# Nanobody replacements against bacterial GlcG protein

The target is GlcG protein, from bacteria.

Target sequence: MDRLTLAQASQIVGVALEAAREHGFKPMAVVVLDEAGHLKAAQREDGASMSRVDIAQGKAWASASMGVSSRALLARAKDNPTFFNALSAMNAGKFIPQTGAVVIRNEAGDVLGAVGASGGTGDEDEMICIAGVTAAGLQHG

Starting nanobody, numbered sequentially along the chain: EVQLVESGGGLVQAGESLRLSCAASGSTIEGLYVGWYRQPPGKQREGVAAIANEELVIYAESVKGRFAISKANAKNTVYLQMNSLRPEDTAVYYCKVLVGGRSYWGQGTQVTVSS

Structure prediction before any mutation:
Amino acid sequence: MDRLTLAQASQIVGVALEAAREHGFKPMAVVVLDEAGHLKAAQREDGASMSRVDIAQGKAWASASMGVSSRALLARAKDNPTFFNALSAMNAGKFIPQTGAVVIRNEAGDVLGAVGASGGTGDEDEMICIAGVTAAGLQHG
Amino acid sequence: EVQLVESGGGLVQAGESLRLSCAASGSTIEGLYVGWYRQPPGKQREGVAAIANEELVIYAESVKGRFAISKANAKNTVYLQMNSLRPEDTAVYYCKVLVGGRSYWGQGTQVTVSS
Repeated sequence: MDRLTLAQASQIVGVALEAAREHGFKPMAVVVLDEAGHLKAAQREDGASMSRVDIAQGKAWASASMGVSSRALLARAKDNPTFFNALSAMNAGKFIPQTGAVVIRNEAGDVLGAVGASGGTGDEDEMICIAGVTAAGLQHG
Repeated sequence: EVQLVESGGGLVQAGESLRLSCAASGSTIEGLYVGWYRQPPGKQREGVAAIANEELVIYAESVKGRFAISKANAKNTVYLQMNSLRPEDTAVYYCKVLVGGRSYWGQGTQVTVSS
């Protein structure tokens, strides 16, 4: 069974931050989790506030656990806020259904983990995550 | 091998428009990160716009409202529509795609905006 390697996770984080700098986005934190929601790699740029790692991780955790992007989770949370508030409480506040994370998949579509970012707009956060996943030769979704 | 060919650059007057094209071969670009970048004279290359799909498009603050990026998957091509051009938009424009664990760049197309 393919598993996300540290080399892949590090490449995802590095390329995501490089993309953020190339486009002049606000300072970011980027977090990559494996398929079990365990931390593989994380970096926070100078100037990114102390909460950005926790937010990025919560977005990534939500995506990995539900198998969909945090954009899709945001849409679901708007439709059923009571359930999604309960999910966040059940996970000690580490479930953040906000745009800025995507699932990492192999070619077969298996979930390898997720990457989340925080610091820019939700669209900016998601874009740099996609850049990182694509650069590692993996699929997103 | 993945290849990118930019076209559509040229010399224009301030206020005019240009449309840049980035035609890709060797890989489909559907679902991939594709970005437009520019390198002004004597400066570092900077991101201008990026697209992953129709719903996820990002612009540099300096070009918002003037530039529009789009992707025609059937033509395997990314476009950059540049309106209301200014002399500070003068640069070599490059497209970049990230695929197969690698970055691929075109050779660039010169855009010169005279005042």

All structures and binding effects here are computed, not measured.

## Y33H + L56V + V99A

Binder Y33, in CDR1, hydrogen-bonds to target H23 and lies against M127 and A131. Binder L56, in CDR2, contacts target D123, E126 and M127, while V99, in CDR3, grazes target T134.

The combination is likely a major setback. The mutant has no reliable pose. Shrinking two well-packed side chains may be responsible, but the replacements cannot be separated.

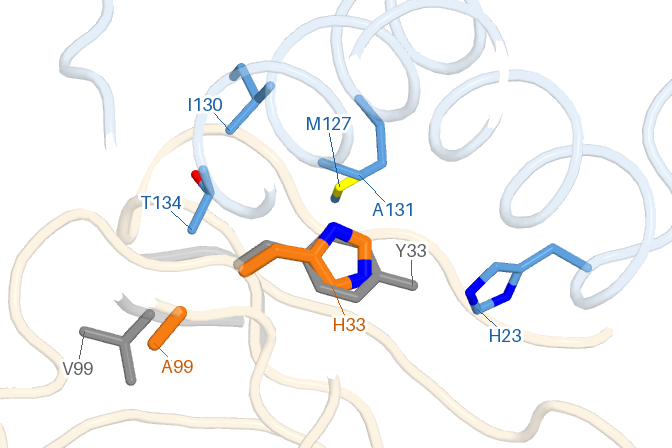
Y33H and V99A near target H23, M127, A131 and T134, with old side chains gray, new ones orange and target residues blue. Dashes in these pictures mark polar contacts in a single prediction; a bond that most other predictions lack is treated as absent in the text.

## A50V

Binder A50, in CDR2, touches only target M127.

When A50V is introduced into the incumbent, predicted binding improves, and the mutant takes over. Valine reaches both target H23 and M127, probably filling space that alanine leaves empty. Binder Y37, in the framework, moves its hydrogen bond from target E22 to H23, while binder G31 and Y33 lose theirs to target H140 and H23. Better packing seems to outweigh those losses.

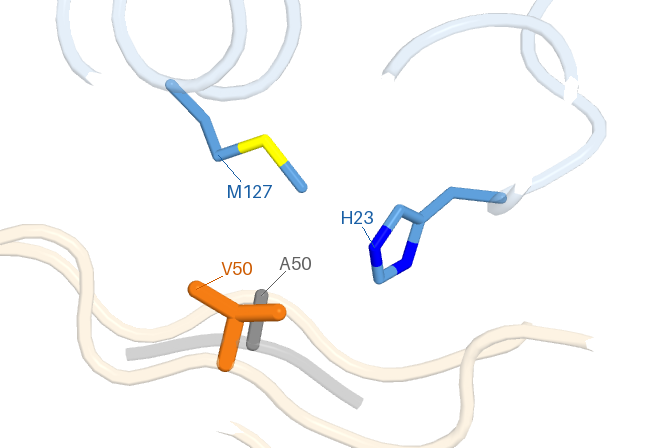
A50V beside target H23 and M127.

## G101L

Binder G101, in CDR3, lightly brushes target Q11 and the stretch from T134 to G137.

If the binder undergoes G101L, the complex is expected to form far less readily. No dependable pose emerges. The loop may need glycine's flexibility, or lack room for a side chain.

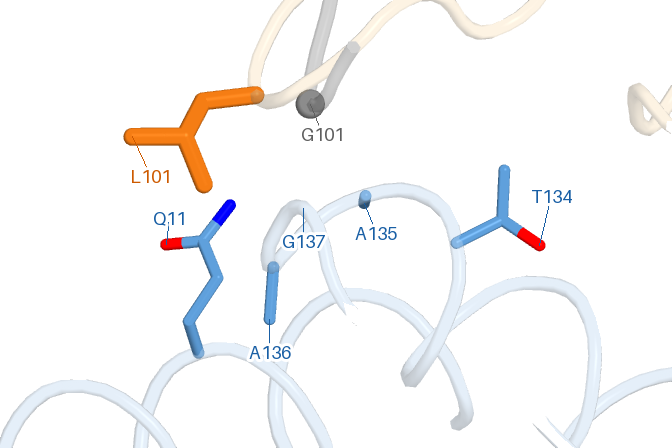
G101L near target Q11 and T134 through G137.

## L56I

Binder L56 spans target D123, E126 and M127, all on a helix.

Evaluated L56I. Predicted verdict: a large loss. Isoleucine retains only target E126. The two side chains are equally large and similarly hydrophobic, so shape probably matters: branching next to the backbone seems to fit this surface poorly.

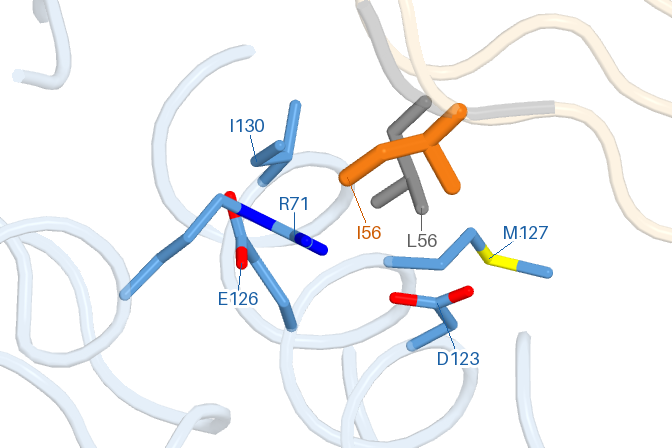
L56I beside target D123, E126 and M127.

## A52N + L56V + G100T

In CDR2, binder A52 rests on target M127 and I130, and L56 on target D123, E126 and M127. Binder G100, in CDR3, just reaches target G137.

This set is likely a severe setback. The model cannot place the mutant with confidence. Valine at 56 branches like isoleucine, and asparagine brings an amide to a nonpolar patch, but neither effect is isolated.

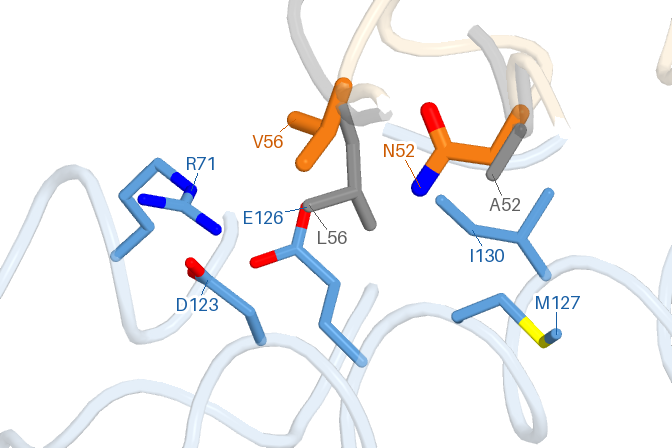
L56V and A52N, laid onto the incumbent's pose, near target D123, E126, M127 and I130.

## N53E + L56I + G101D

Binder N53, in CDR2, skims target E126, I130 and H140. Binder L56 covers target D123, E126 and M127, and G101 lightly meets target Q11 and T134 through G137.

With these replacements, modelled binding weakens sharply, leaving no trustworthy pose. L56I is already costly alone. A new carboxylate near target E126 could add repulsion.

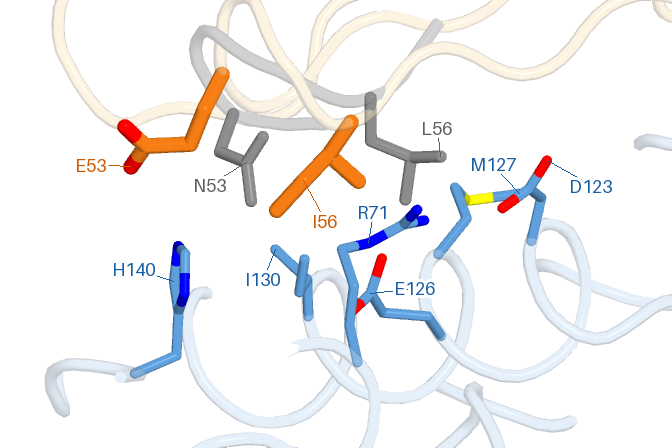
L56I and N53E near target D123, E126, M127, I130 and H140.

## I58V + G100L + R102N

Binder I58, in CDR2, sits against target F25, D123, E124 and M127. In CDR3, binder G100 grazes target G137 and R102 has no consistent partner.

The complex is expected to form more readily, and this mutant becomes the incumbent. V58 keeps the same neighbors, L100 settles against target G137, and N102 makes no lasting contact. Binder G101 gains a backbone-to-backbone hydrogen bond with target T134. CDR3 may be better seated, though no single replacement can take the credit.

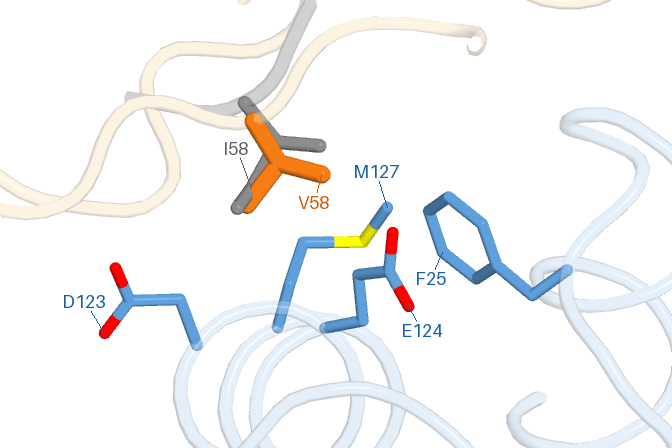
I58V among target F25, D123, E124 and M127.

## V58N

Binder V58 contacts target F25, D123, E124 and M127.

Evaluated V58N. The computed verdict is a heavy loss. Asparagine keeps only target F25 and M127, nonpolar partners that probably suit its amide poorly. Binder A52 loses target M127, L100 loses target G137, and the G101 backbone bond slips from target T134 to A135. Binder Y33 and Y37 regain their original hydrogen bonds, apparently without compensating.

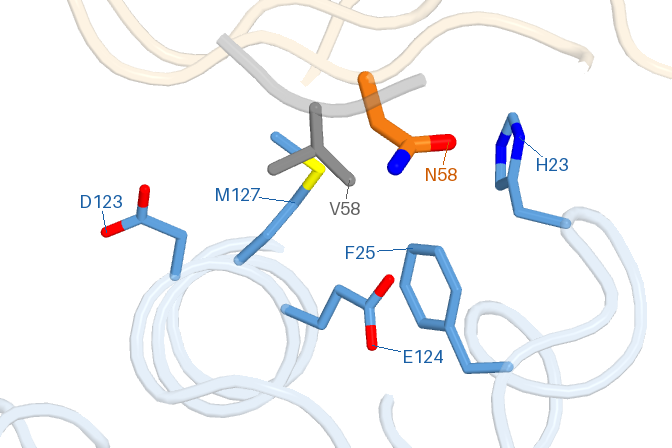
V58N near target H23, F25, D123, E124 and M127.

## V50A + V57A + G101R

Binder V50 touches target H23 and M127, V57 in CDR2 has no regular contact, and G101 bonds to the backbone of target T134.

Together these are likely a substantial setback. A50 loses target H23, and A57 only brushes target D123 and M127. R101 skims target T134 through G137 without the backbone bond, and binder L100 leaves target G137. The original tyrosine hydrogen bonds return again. Undoing A50V and replacing the glycine may both contribute.

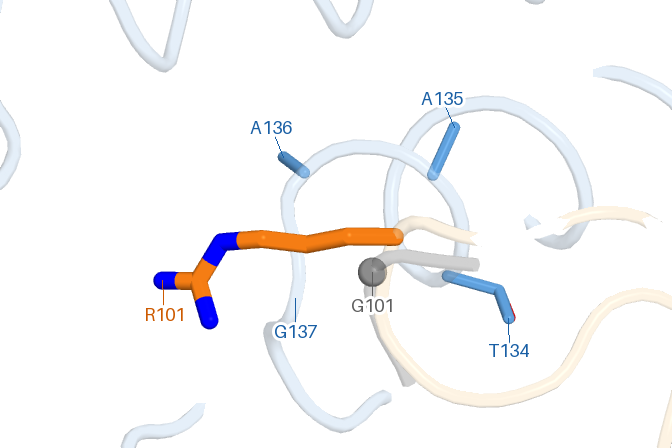
G101R beside target T134 through G137.

## K96E

Binder K96, in CDR3, forms a salt bridge with target E22 in the starting design but only grazes it in the incumbent.

When K96E is introduced, predicted binding is greatly weakened, and the pose becomes uncertain. The charge reversal puts two carboxylates near each other, and repulsion could matter even where direct contact is slight.

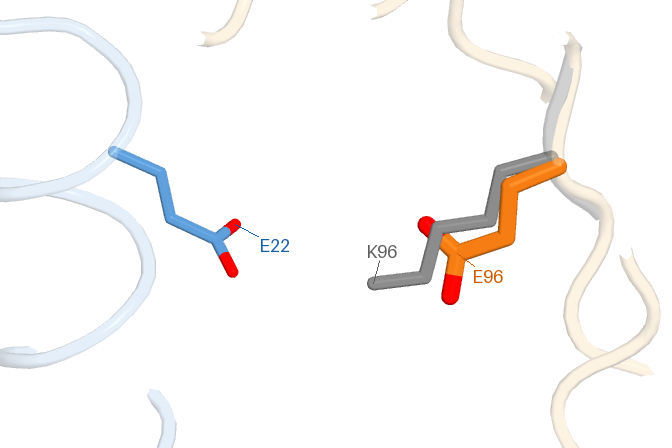
K96E, laid onto the incumbent's pose, near target E22.

## L98A

Binder L98, in CDR3, lies on target A131 and T134.

With L98A, the complex is expected to form much less readily. Alanine touches target A135 instead. Binder L100 loses target G137 and G101 loses its backbone bond, although Y33 recovers its bond to target H23. Leucine's bulk probably braces CDR3 against this helix.

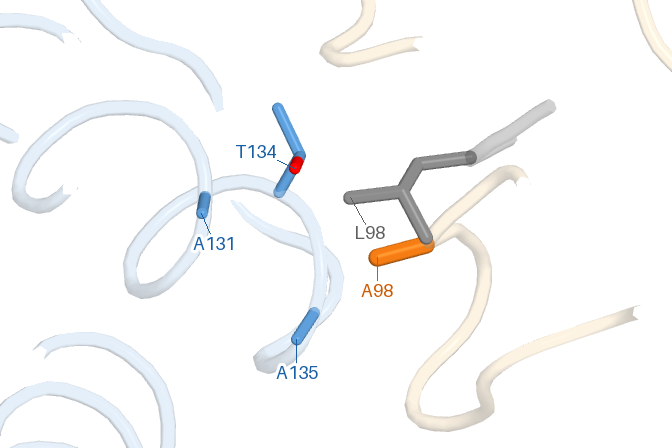
L98A near target A131, T134 and A135.

## A52V

Binder A52 contacts target M127 and I130.

Evaluated A52V. Predicted verdict: a gain, making this the incumbent. Valine itself only skims target I130, so its own contacts do not explain the result. Binder Y33 now leans on target I130 and L100 reaches target Q139, suggesting an indirect adjustment of the fit.

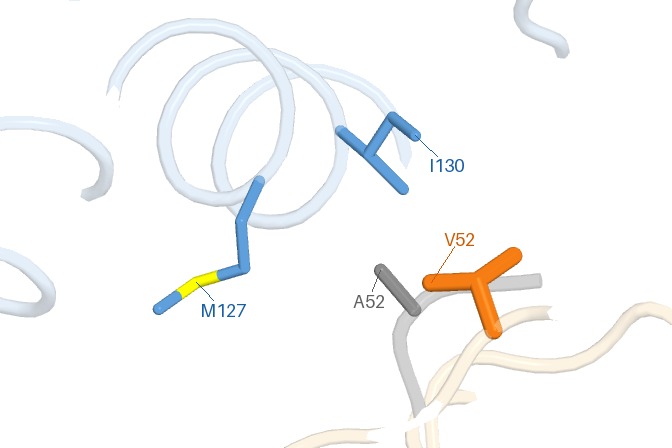
A52V near target M127 and I130.

## V58P + L100E + G101R

Binder V58 meets target F25, D123, E124 and M127. Binder L100 rests on target G137 and Q139, and G101 bonds to target T134.

This mutant is likely a large setback, and no convincing pose is found. Proline may distort the binder's backbone, while the two charged residues could unsettle CDR3. Their individual shares are unknown.

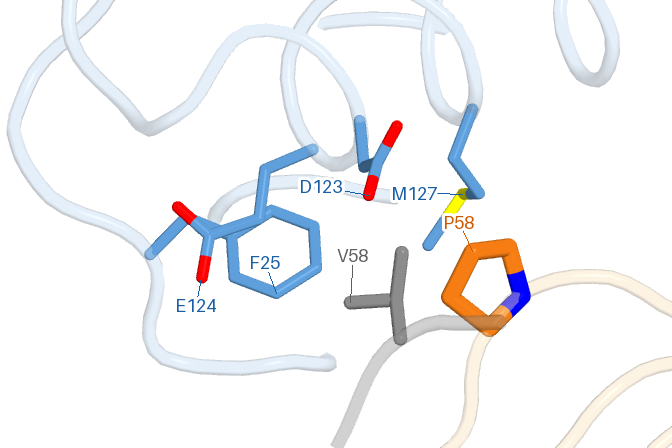
V58P among target F25, D123, E124 and M127.

## L100S

Binder L100 lies against target G137 and Q139.

With L100S, predicted binding is essentially unchanged, and the incumbent stays. Serine only brushes target T134 and G137, and binder Y33 loses target I130. The leucine's packing therefore seems dispensable.

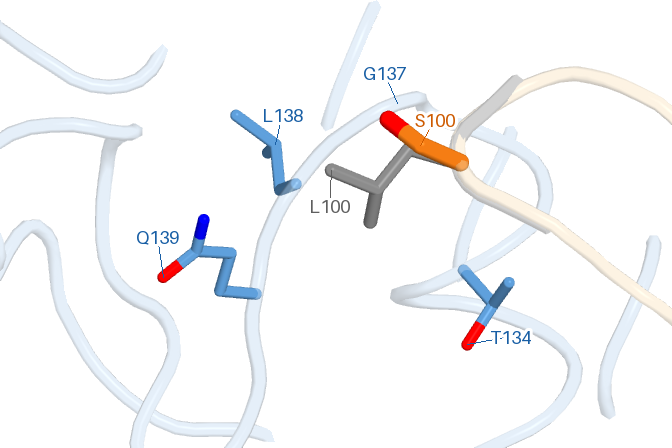
L100S near target T134, G137 and Q139.

## G31N + V50A + L100G

Binder G31, in CDR1, has no stable contact. Binder V50 touches target H23 and M127, and L100 touches target G137 and Q139.

After these replacements, the complex is expected to form far less readily. N31 grazes target H140, A50 keeps only target M127, and G100 just reaches target G137. Binder Y33 trades packing on target I130 for its old bond to H23, while binder Y37 and V52 pick up target E22 and M127, respectively. Since position 100 tolerates serine, V50A is a plausible cause, though the other replacements may contribute.

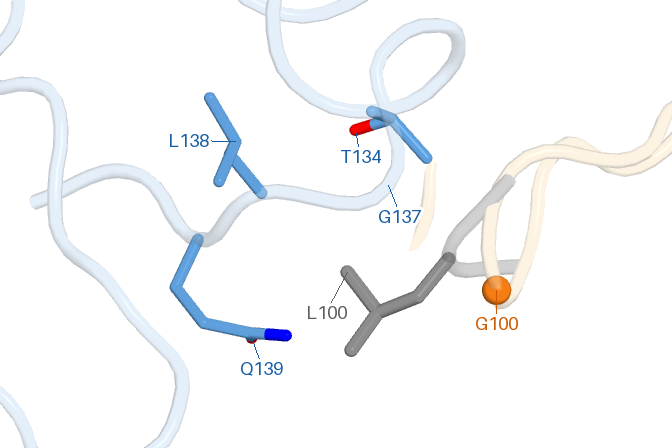
L100G near target T134, G137 and Q139.

## V50S + V58Y + Y59K

Binder V50 and V58 share target M127, with the first also touching target H23 and the second F25, D123 and E124. Binder Y59, in CDR2, skims target F25.

Evaluated all three together. The computed verdict is a steep loss, with no reliable pose. Serine may remove useful nonpolar packing and tyrosine may overcrowd position 58, but neither is tested alone.

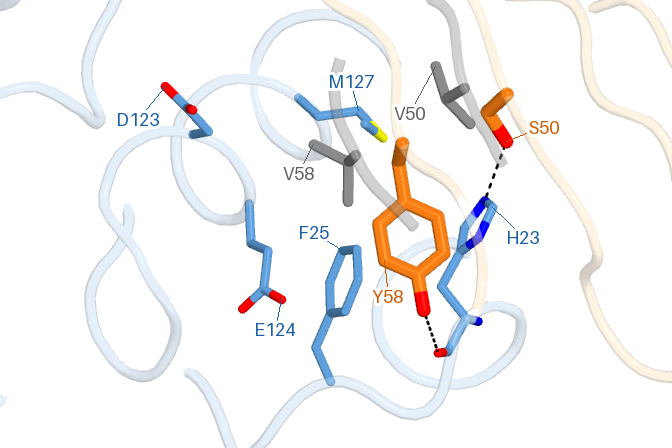
V58Y and V50S near target H23, F25, D123, E124 and M127.

## L56S

Binder L56 still covers target D123, E126 and M127.

L56S is likely a major setback. Serine hydrogen-bonds to target E126 but gives up the leucine's packing. Binder V52 closes in on target M127 and I130, while L100 loses target Q139. As with isoleucine, the probable cost is lost coverage of the helix, which a hydrogen bond does not repay.

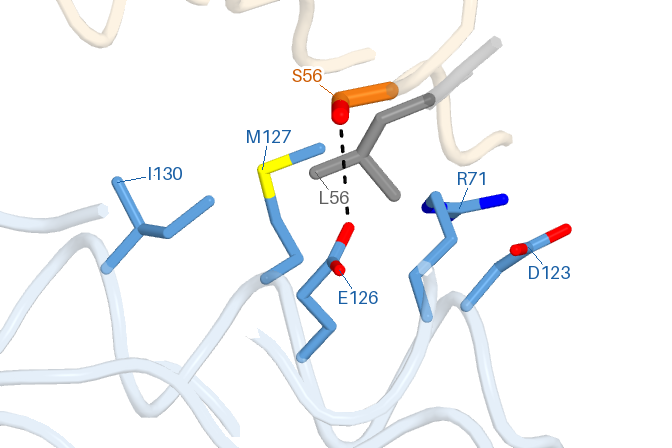
L56S beside target D123, E126 and M127.

## The final design and what GlcG favors

The best design carries A50V + A52V + I58V + G100L + R102N. It has a confidently modelled interface and is predicted to bind far better than the starting nanobody.

Final sequence: EVQLVESGGGLVQAGESLRLSCAASGSTIEGLYVGWYRQPPGKQREGVAVIVNEELVVYAESVKGRFAISKANAKNTVYLQMNSLRPEDTAVYYCKVLVLGNSYWGQGTQVTVSS

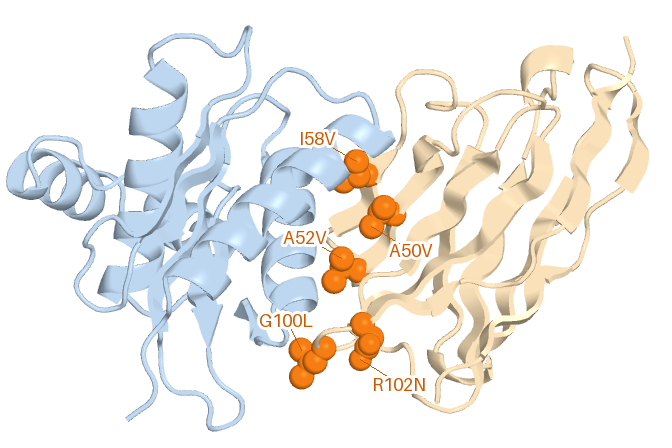
The final complex, with the target pale blue, the binder pale orange and side chains that differ from the start as orange spheres.

The predictions favor closely fitted nonpolar packing around target M127, supplied by binder Y33, V50, L56 and V58. Position 50 prefers valine to alanine, 56 prefers leucine to isoleucine or serine, and 58 suits valine or isoleucine. Valine at 52 seems to help indirectly.

Toward the end of that target helix, the predictions favor the bulk of binder L98 on target A131 and T134, and glycine at binder 101, whose backbone bonds to target T134. Binder position 100 accepts leucine or serine. On the target's other contacting helix, binder Y37 rests on H23 and the backbone of framework G47 bonds to that of E22, though neither binder residue is varied.

The predictions argue against a negative charge at binder 96, a polar amide at 58, a much smaller side chain at 98 and bulk at 101. Above all, they disfavor trading well-fitted packing for extra hydrogen bonds.